Biochemist: The target is SoxR, a redox-sensitive transcriptional activator from Xanthomonas.

Target sequence: MQRELSVGEVAKRSGVAVSALHFYERKGLISSLRTAGNQRRYARDVLRRIAVIRVAQRLGVPLQQVLDAFSVLPDQRTPTRAEWARMSARWRSE

Starting antibody Fv: VH: QVQLKQSGPGLVQPSQSLSITCTVSGFSVTDKYTHWVRQSPGKGLEWLGVISGGGTTGYNTPFTSRLSINKDNSKSQVFFKMNSLQSNDTAIYYCARPPYGSPHLMAYWGQGTLVTVSA VL: DILLTQSPVILSVSPGERVSFSCRASQSVDILLHWYQQRTNGSPRLLIKYMFISSSGIPSRFSGSGSGTDFTLSINSVESEDIADYYCQQGFGDPLTFGAGTKLELK

A model of the two together, with the target as the first chain:
Amino acid sequence: MQRELSVGEVAKRSGVAVSALHFYERKGLISSLRTAGNQRRYARDVLRRIAVIRVAQRLGVPLQQVLDAFSVLPDQRTPTRAEWARMSARWRSE
Amino acid sequence: QVQLKQSGPGLVQPSQSLSITCTVSGFSVTDKYTHWVRQSPGKGLEWLGVISGGGTTGYNTPFTSRLSINKDNSKSQVFFKMNSLQSNDTAIYYCARPPYGSPHLMAYWGQGTLVTVSA
Amino acid sequence: DILLTQSPVILSVSPGERVSFSCRASQSVDILLHWYQQRTNGSPRLLIKYMFISSSGIPSRFSGSGSGTDFTLSINSVESEDIADYYCQQGFGDPLTFGAGTKLELK
């Protein structure tokens, strides 16, 4: 069973500021839920999602397009490496 | 395809406890949040609480003293228990699961368990 | 708690008409506003997530729009299978909260 991450742990491991994580969350790009202790907790796979968001930002992809792209990924399981790669390739073709 | 099946009693006497089991199938092995929501004529849809894949719980404040959510990952089951039921706890109780990456919304719902609390 | 106020309580329309459902939040929830459909004797069904994004399998006639506190779900041409109650739900605050719903019925 994977342990959830705090916002501080996500910031440290992803290399983005806590304020950026809150911004991504308010835009729906990452998500958390408050649990015991009223603290935001993130599933560990959020780290891959943040990495993809950073690639998109570097390439100038509007965040709405990133959100749309995330919506077509399978939502019953973690996306495969190939699925993430196809999303990034689409952005680079512009 | 994700499916959530609920079990539990339909008629409960006042001051008794309610227990509902939600059995989940069709999942990957990743973290699995399970929400509990009830629906009543007086209060509509009301979020009760959640349990994370790691077993961490969060409860809506009015229910913290009498609600307990637990799970058994080996059986893909989530257990809802609420104590001290009264007539205003009469409702349809749902378990629900978010889609991957979005723990604050509910994409998959159980069929609901109608709970009637009678005098 | 973040209050979601839905209006009207009941919408009565003819098949083929465009209809809109209103949801207003007591504070900004950014785009973290989601819409559900519930048919008689059914469980809620996720329609629109993050204000704009259709859930898997949702007909294209459903769309969402809004800003921070004012949100709209639209059906551009109502069909008989759209008869249901419609709920908004916010994911911004703790606890999660739902609106009281709008009932859609045919004339």
């Amino acid at each position: 069973m994977q342990r959830e991450l705090s916002v501080g742990e996500v910031a440290k491991r992803s290399g983005v500021a806590v304020s950026a994580l809150h911004f991504y969350e308010r835009k729906g790009l990452i998500s958390s839920l408050r649990t015991a202790g009223n603290q935001r907790r993130y599933a560990r796979d959020v780290l891959r999602r943040i990495a993809v968001i950073r690639v998109a930002q570097r390439l100038g992809v509007p965040l709405q397009q990133v959100l749309d792209a995330f919506s077509v990924l399978p939502d019953q399981r973690t996306p495969t490496r190939a699925e993430w790669a196809r999303m990034s390739a689409r952005w680079r073709s512009e | 395809q994700v499916q959530l099946k609920q079990s539990g009693p339909g008629l409960v006497q006042p001051s008794q406890s309610l227990s509902i089991t939600c059995t989940v199938s069709g999942f990957s092995v990743t973290d699995k949040y399970t929400h509990w929501v009830r629906q009543s004529p007086g209060k509509g849809l009301e979020w009760l609480g959640v349990i994370s894949g790691g077993g961490t719980t969060g409860y809506n404040t009015p229910f913290t003293s009498r609600l307990s959510i637990n799970k058994d990952n080996s059986k893909s089951q989530v257990f809802f228990k609420m104590n001290s039921l009264q007539s205003n706890d009469t409702a349809i109780y749902y378990c629900a699961r978010p889609p991957y990456g979005s723990p604050h919304l509910m994409a998959y719902w159980g069929q609901g368990t109608l709970v009637t609390v009678s005098a | 708690d973040i209050l979601l106020t839905q209006s009207p309580v009941i919408l009565s329309v003819s098949p083929g008409e465009r209809v809109s459902f209103s949801c207003r939040a007591s504070q900004s929830v950014d785009i973290l506003l989601h819409w559900y459909q519930q048919r008689t004797n059914g469980s809620p069904r996720l329609l629109i997530k993050y204000m704009f994004i259709s859930s898997s399998g949702i007909p294209s006639r459903f769309s969402g729009s809004g800003s921070g506190t004012d949100f709209t779900l639209s059906i551009n041409s109502v069909e008989s299978e759209d008869i249901a109650d419609y709920y908004c739900q916010q994911g911004f605050g703790d606890p999660l909260t739902f609106g009281a719903g709008t009932k859609l019925e045919l004339k």

Structural biologist: However plausible they seem, all the structures and binding effects here are computed, not measured.

Biochemist: Numbering each chain sequentially, with H: for heavy, L: for light and no prefix for SoxR, what do H:V50->I and H:Y100->K do?

Structural biologist: That candidate is predicted to bind worse than the starting design, our reference. In CDR-H3, H:Y100 hydrogen-bonds to D45 and lies against the loop from D75 to P79. Lysine keeps the backbone bond to D75 but loses D45 and P79. H:I50 still meets L33, though H:H35 and H:P103 no longer do, so either edit could be responsible.

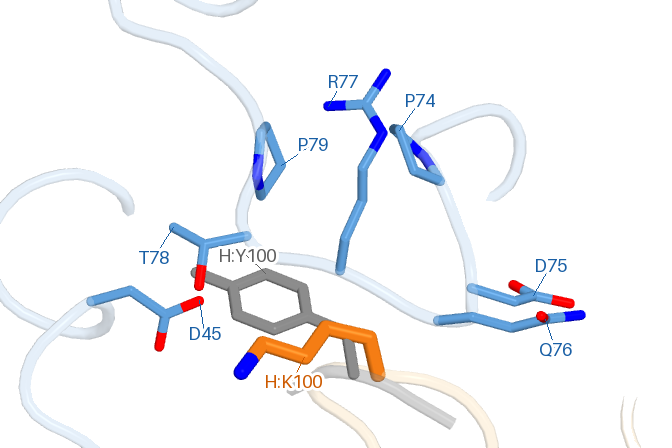
H:Y100->K beside D45 and P74 to P79, with the old side chain gray, the new one orange and target residues blue. Here and below, any dashes link polar atoms that lie close in one sampled model; a bond that most other predictions lack is treated as absent in the text.

Biochemist: What about H:T56->H with H:R97->N?

Structural biologist: The pair is predicted to be tolerated, with no real gain, so the reference stays. In CDR-H2, histidine preserves threonine's contact with T35 and adds a hydrogen bond to E4. Neither residue at H:97 steadily touches SoxR.

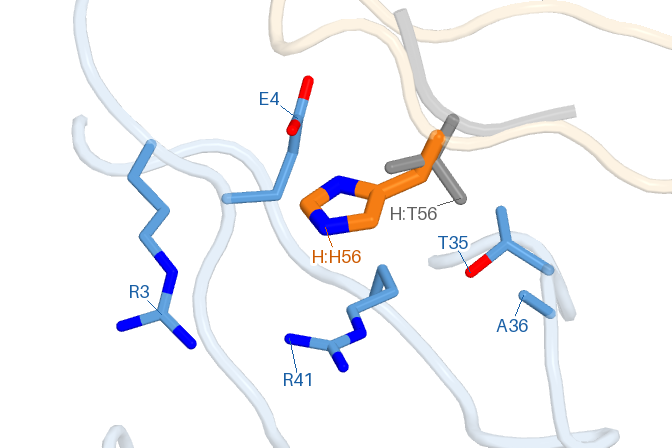
H:T56->H with R3, E4, T35, A36 and R41.

Biochemist: And H:Y33->L, H:G53->F and L:L32->T together?

Structural biologist: They are predicted to be severely damaging, and no reliable complex emerges. In the reference, H:Y33 of CDR-H1 rests on the target's L33, H:G53 grazes M1 and E4, and L:L32 grazes E25. Losing the tyrosine ring or crowding the glycine site could matter, but the edits can't be separated.

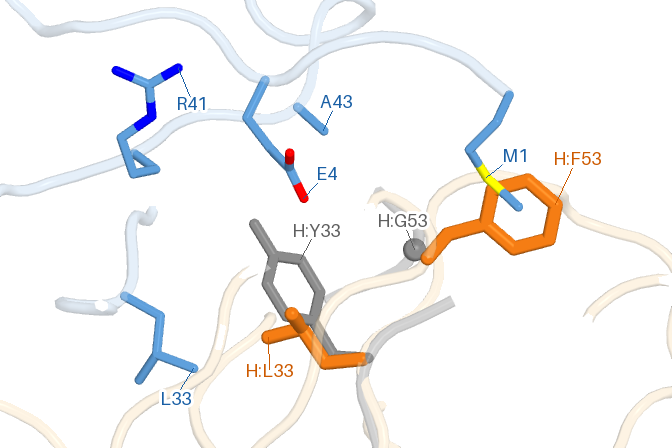
H:Y33->L and H:G53->F laid onto the earlier pose, near M1, E4, L33, R41 and A43.

Biochemist: How do L:D30->E, L:Y50->W and L:D94->Y fare?

Structural biologist: This candidate underperforms in silico, and its placement is uncertain. Each light-chain CDR has a contact altered: L:D30 forms a salt bridge with R26, L:Y50 hydrogen-bonds to S31, and L:D94 lies against R34. Tryptophan lacks tyrosine's hydroxyl, and L:Y94 removes a negative charge beside an arginine, so there are several suspects.

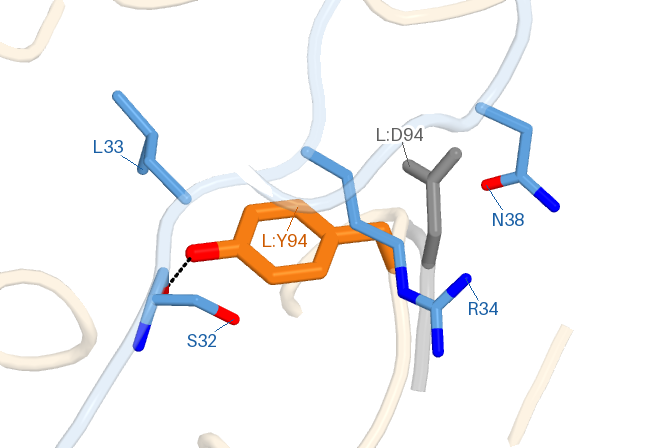
L:D94->Y with S32, L33, R34 and N38.

Biochemist: What happens with H:Y100->S plus L:I53->Y?

Structural biologist: It is expected to be a weaker binder. L:Y53, in CDR-L2, retains isoleucine's contacts with L67 and S71 and adds hydrogen bonds to Q64 and D68 on that helix. H:S100 bonds to the backbone of D75 and R77 but gives up D45, T78 and P79. I suspect the missing ring outweighs the gains.

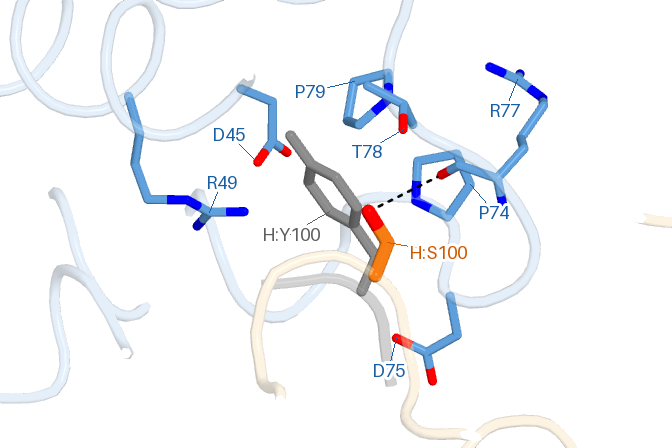
H:Y100->S with D45, R49, P74, D75 and R77 to P79.

Biochemist: Suppose the only edit is H:T56->V?

Structural biologist: That is predicted to be harmful. Threonine sits against T35, and valine has nearly the same shape without the hydroxyl. No dependable pose shows what valine does, and the old contact doesn't explain the drop.

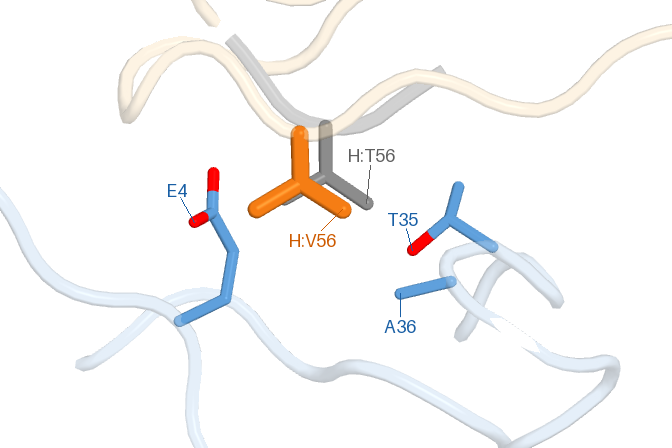
H:T56->V with E4, T35 and A36.

Biochemist: And H:G58->L, further along CDR-H2?

Structural biologist: It is predicted to bind much worse. Glycine only skims T35 and A36, and with leucine the docking becomes uncertain. There may be no room for a bulky side chain, or the backbone may need glycine's flexibility.

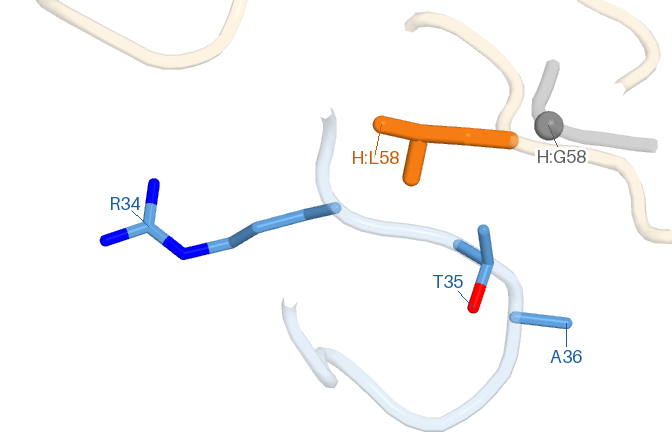
H:G58->L with R34, T35 and A36.

Biochemist: What does H:Y33->R do?

Structural biologist: Arginine underperforms badly in silico, with no trustworthy pose. It replaces an aromatic ring against the target's L33 with a flexible, charged side chain. Since the edit stands alone, I infer that this hydrophobic contact matters.

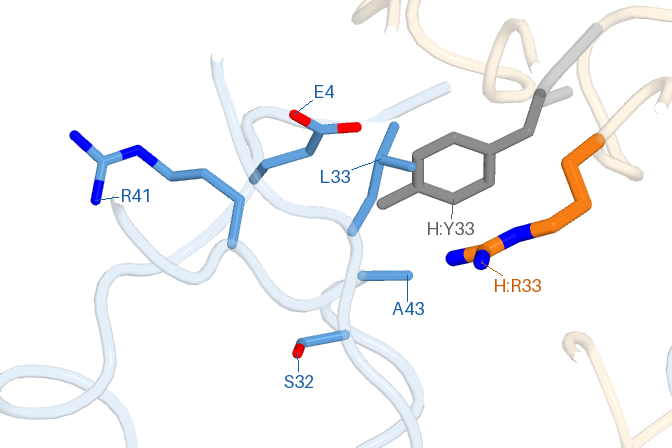
H:Y33->R with E4, S32, L33, R41 and A43.

Biochemist: How about H:D31->Y with H:S102->E?

Structural biologist: The combination is predicted to be very harmful, and the binding mode is unresolved. In the reference, H:D31 has no lasting target contact and H:S102 only brushes S31. Such sparse contacts don't explain the result.

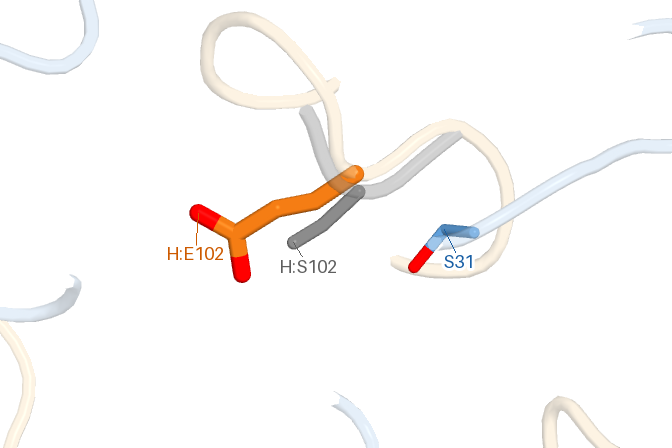
H:S102->E laid onto the earlier pose, beside S31.

Biochemist: And H:T56->V combined with H:P103->T?

Structural biologist: This candidate outperforms the reference in silico by a wide margin and replaces it. H:P103 lay against S31, S32 and L33. Threonine gives up L33 but hydrogen-bonds to S31 and the backbone of S32, offering a hydroxyl and a backbone NH that proline lacks. H:V56 touches M1 and T35. Elsewhere, L:D30 gains a salt bridge to K27 and L:F52 meets Q64, while H:G101 and L:Y50 lose their bonds to S31. Valine alone was unfavorable, so H:T103 probably drives the gain, though it is never seen without valine.

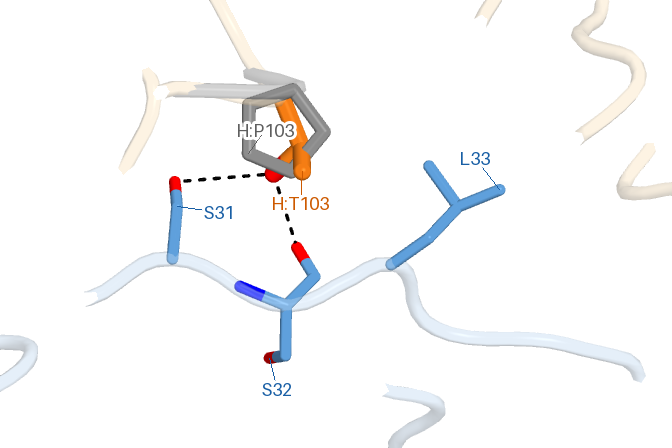
H:P103->T with S31, S32 and L33.

Biochemist: With both edits carried forward, what does L:I53->P do?

Structural biologist: It is expected to be a far weaker binder. Isoleucine covers L67 and S71, whereas proline makes no stable contact, and neighboring L:F52 loses Q64. Proline's short, rigid ring probably both removes packing surface and distorts CDR-L2.

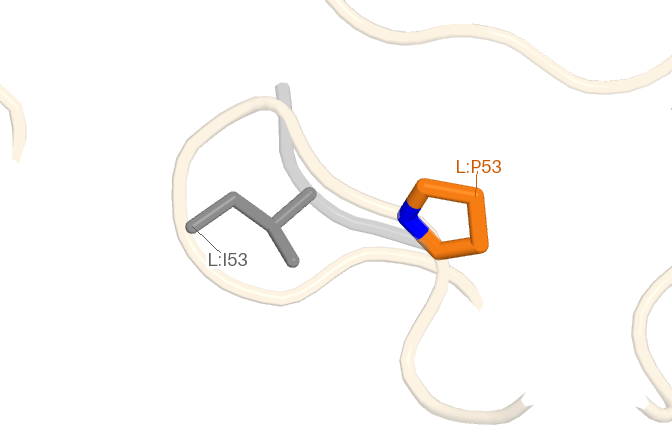
L:I53->P, with the old binder laid onto the new pose and no target residue close enough to draw.

Biochemist: What of H:V29->I, H:P99->D and H:Y100->Q?

Structural biologist: Together they are predicted to be highly damaging. Neither residue at H:29 holds a target contact. H:P99 rested on D75, but aspartate doesn't, perhaps because like charges repel. H:Q100 bonds to the backbone of S71 and L73, abandoning tyrosine's contacts with D45 and R77 to P79. H:T103's hold on S31 and S32 also loosens. The blame can't be divided, though once again losing the tyrosine accompanies a setback.

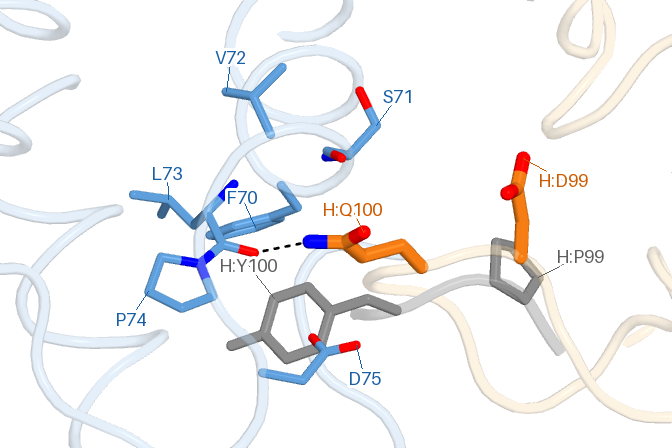
H:Y100->Q and H:P99->D with F70 to D75, the old binder laid onto the new pose.

Biochemist: And H:G101->T on its own?

Structural biologist: It is predicted to bind worse. Glycine lies just within reach of S31 and R49, while threonine presses against R49. The added contact brings no benefit, possibly because a branched side chain strains this part of CDR-H3.

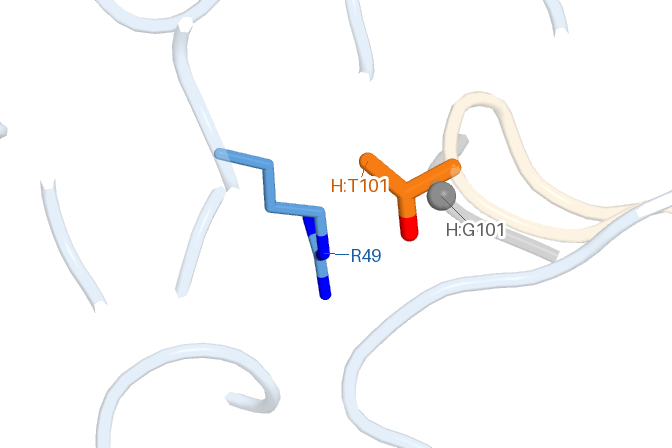
H:G101->T beside R49.

Biochemist: What does L:D30->E do by itself?

Structural biologist: It is predicted to be advantageous and joins the reference. The local contacts don't say why: glutamate still lies against R26 but loses aspartate's salt bridges to R26 and K27. Across the interface, H:S28 gains a backbone bond to Q76 and H:V29 meets Q76 and R77, while H:Y100 loses R77 and H:Y108 loses Q76. The Fv may settle differently, bringing CDR-H1 onto that loop.

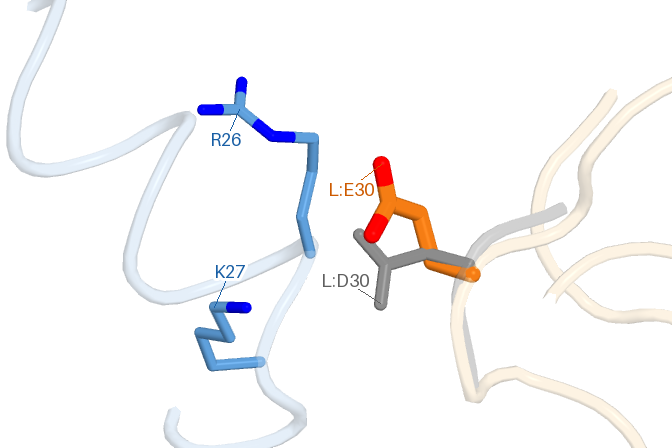
L:D30->E with R26 and K27.

Biochemist: How do H:F27->Y, H:G53->A and L:L32->T compare?

Structural biologist: They underperform heavily in silico, leaving no credible pose. In the reference, H:F27 rests on Q76, H:G53 is near M1 and E4, and L:L32 skims E25, R26 and G28. Both candidates that enlarge H:G53 and shorten L:L32 fare poorly, but neither isolates a cause.

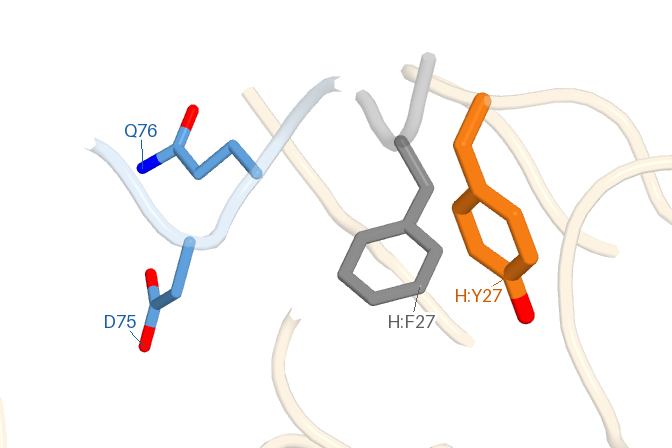
H:F27->Y with D75 and Q76.

Biochemist: And H:F27->Y paired with H:Y33->R?

Structural biologist: That is predicted to bind far worse, again without a settled complex. The edits alter the rings that meet Q76 and L33. Arginine at H:33 was very unfavorable alone and could account for this, so we learn little about the extra hydroxyl at H:27.

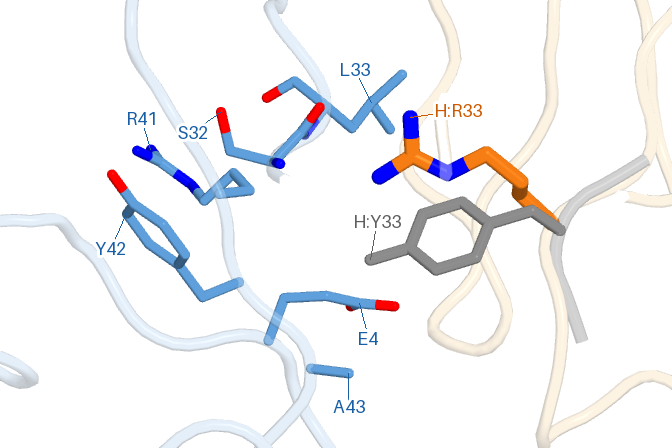
H:Y33->R laid onto the earlier pose, with E4, S32, L33 and R41 to A43.

Biochemist: What about H:S102->Q, L:S56->K and L:F92->A?

Structural biologist: The set is predicted to be helpful and becomes the reference. L:S56 had no regular target contact, but the longer lysine hydrogen-bonds to the backbone of S71 and L73 and lies against D75. Its positive charge should suit those carbonyls and the nearby acid. In CDR-L3, L:A92 trades phenylalanine's contact with R26 for a backbone bond to R34. H:Q102, like serine, only grazes S31. Lysine is an appealing explanation, but no edit is isolated.

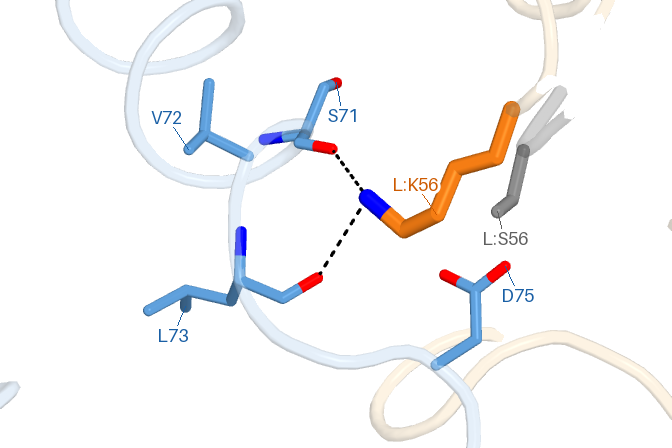
L:S56->K with S71, V72, L73 and D75.

Biochemist: Which design comes out best overall?

Structural biologist: That one, carrying H:T56->V, H:S102->Q, H:P103->T, L:D30->E, L:S56->K and L:F92->A. It is expected to be a much stronger binder than the start, and its interface is modelled with confidence.

Final sequence: VH: QVQLKQSGPGLVQPSQSLSITCTVSGFSVTDKYTHWVRQSPGKGLEWLGVISGGGVTGYNTPFTSRLSINKDNSKSQVFFKMNSLQSNDTAIYYCARPPYGQTHLMAYWGQGTLVTVSA VL: DILLTQSPVILSVSPGERVSFSCRASQSVEILLHWYQQRTNGSPRLLIKYMFISSKGIPSRFSGSGSGTDFTLSINSVESEDIADYYCQQGAGDPLTFGAGTKLELK

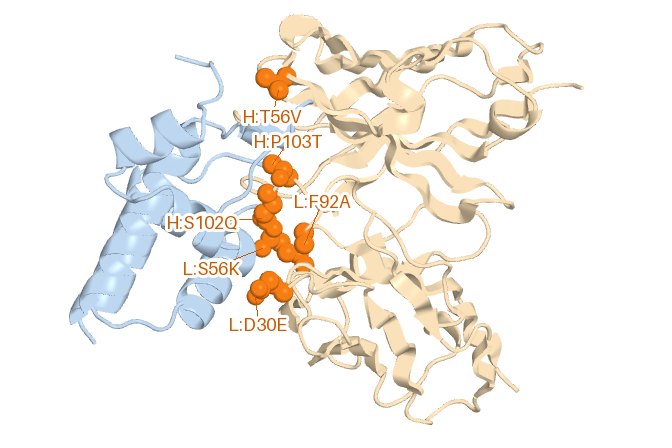
The final complex, with SoxR pale blue, the binder pale orange and side chains that differ from the start as orange spheres.

Biochemist: So what does SoxR want from a binder?

Structural biologist: The predictions favor tyrosine at H:100, spanning D45 and the D75 to P79 loop, with H:P99, H:Y108 and CDR-H1 also holding that loop. They favor hydrophobic cover for the target's L33 from H:Y33 and H:V50, and hydrogen-bonding side chains for S31 and S32, supplied by H:T103 and H:H104. E4 takes hydrogen bonds from H:S52 and the H:G54 backbone.

On the light chain, they favor isoleucine at L:53 against L67 and S71, and glutamate over aspartate at L:30 beside R26, at least once H:V56 and H:T103 are present. Lysine at L:56 near D75 and alanine at L:92 are supported only as part of a group.

They argue against arginine at H:33, proline at L:53, and bulk in place of the glycines at H:58 and H:101. Replacing H:Y100 also looks risky, though it always came with other edits. Extra hydrogen bonds or salt bridges alone are a poor guide to predicted binding here, so judge each edit by what happens across the whole interface.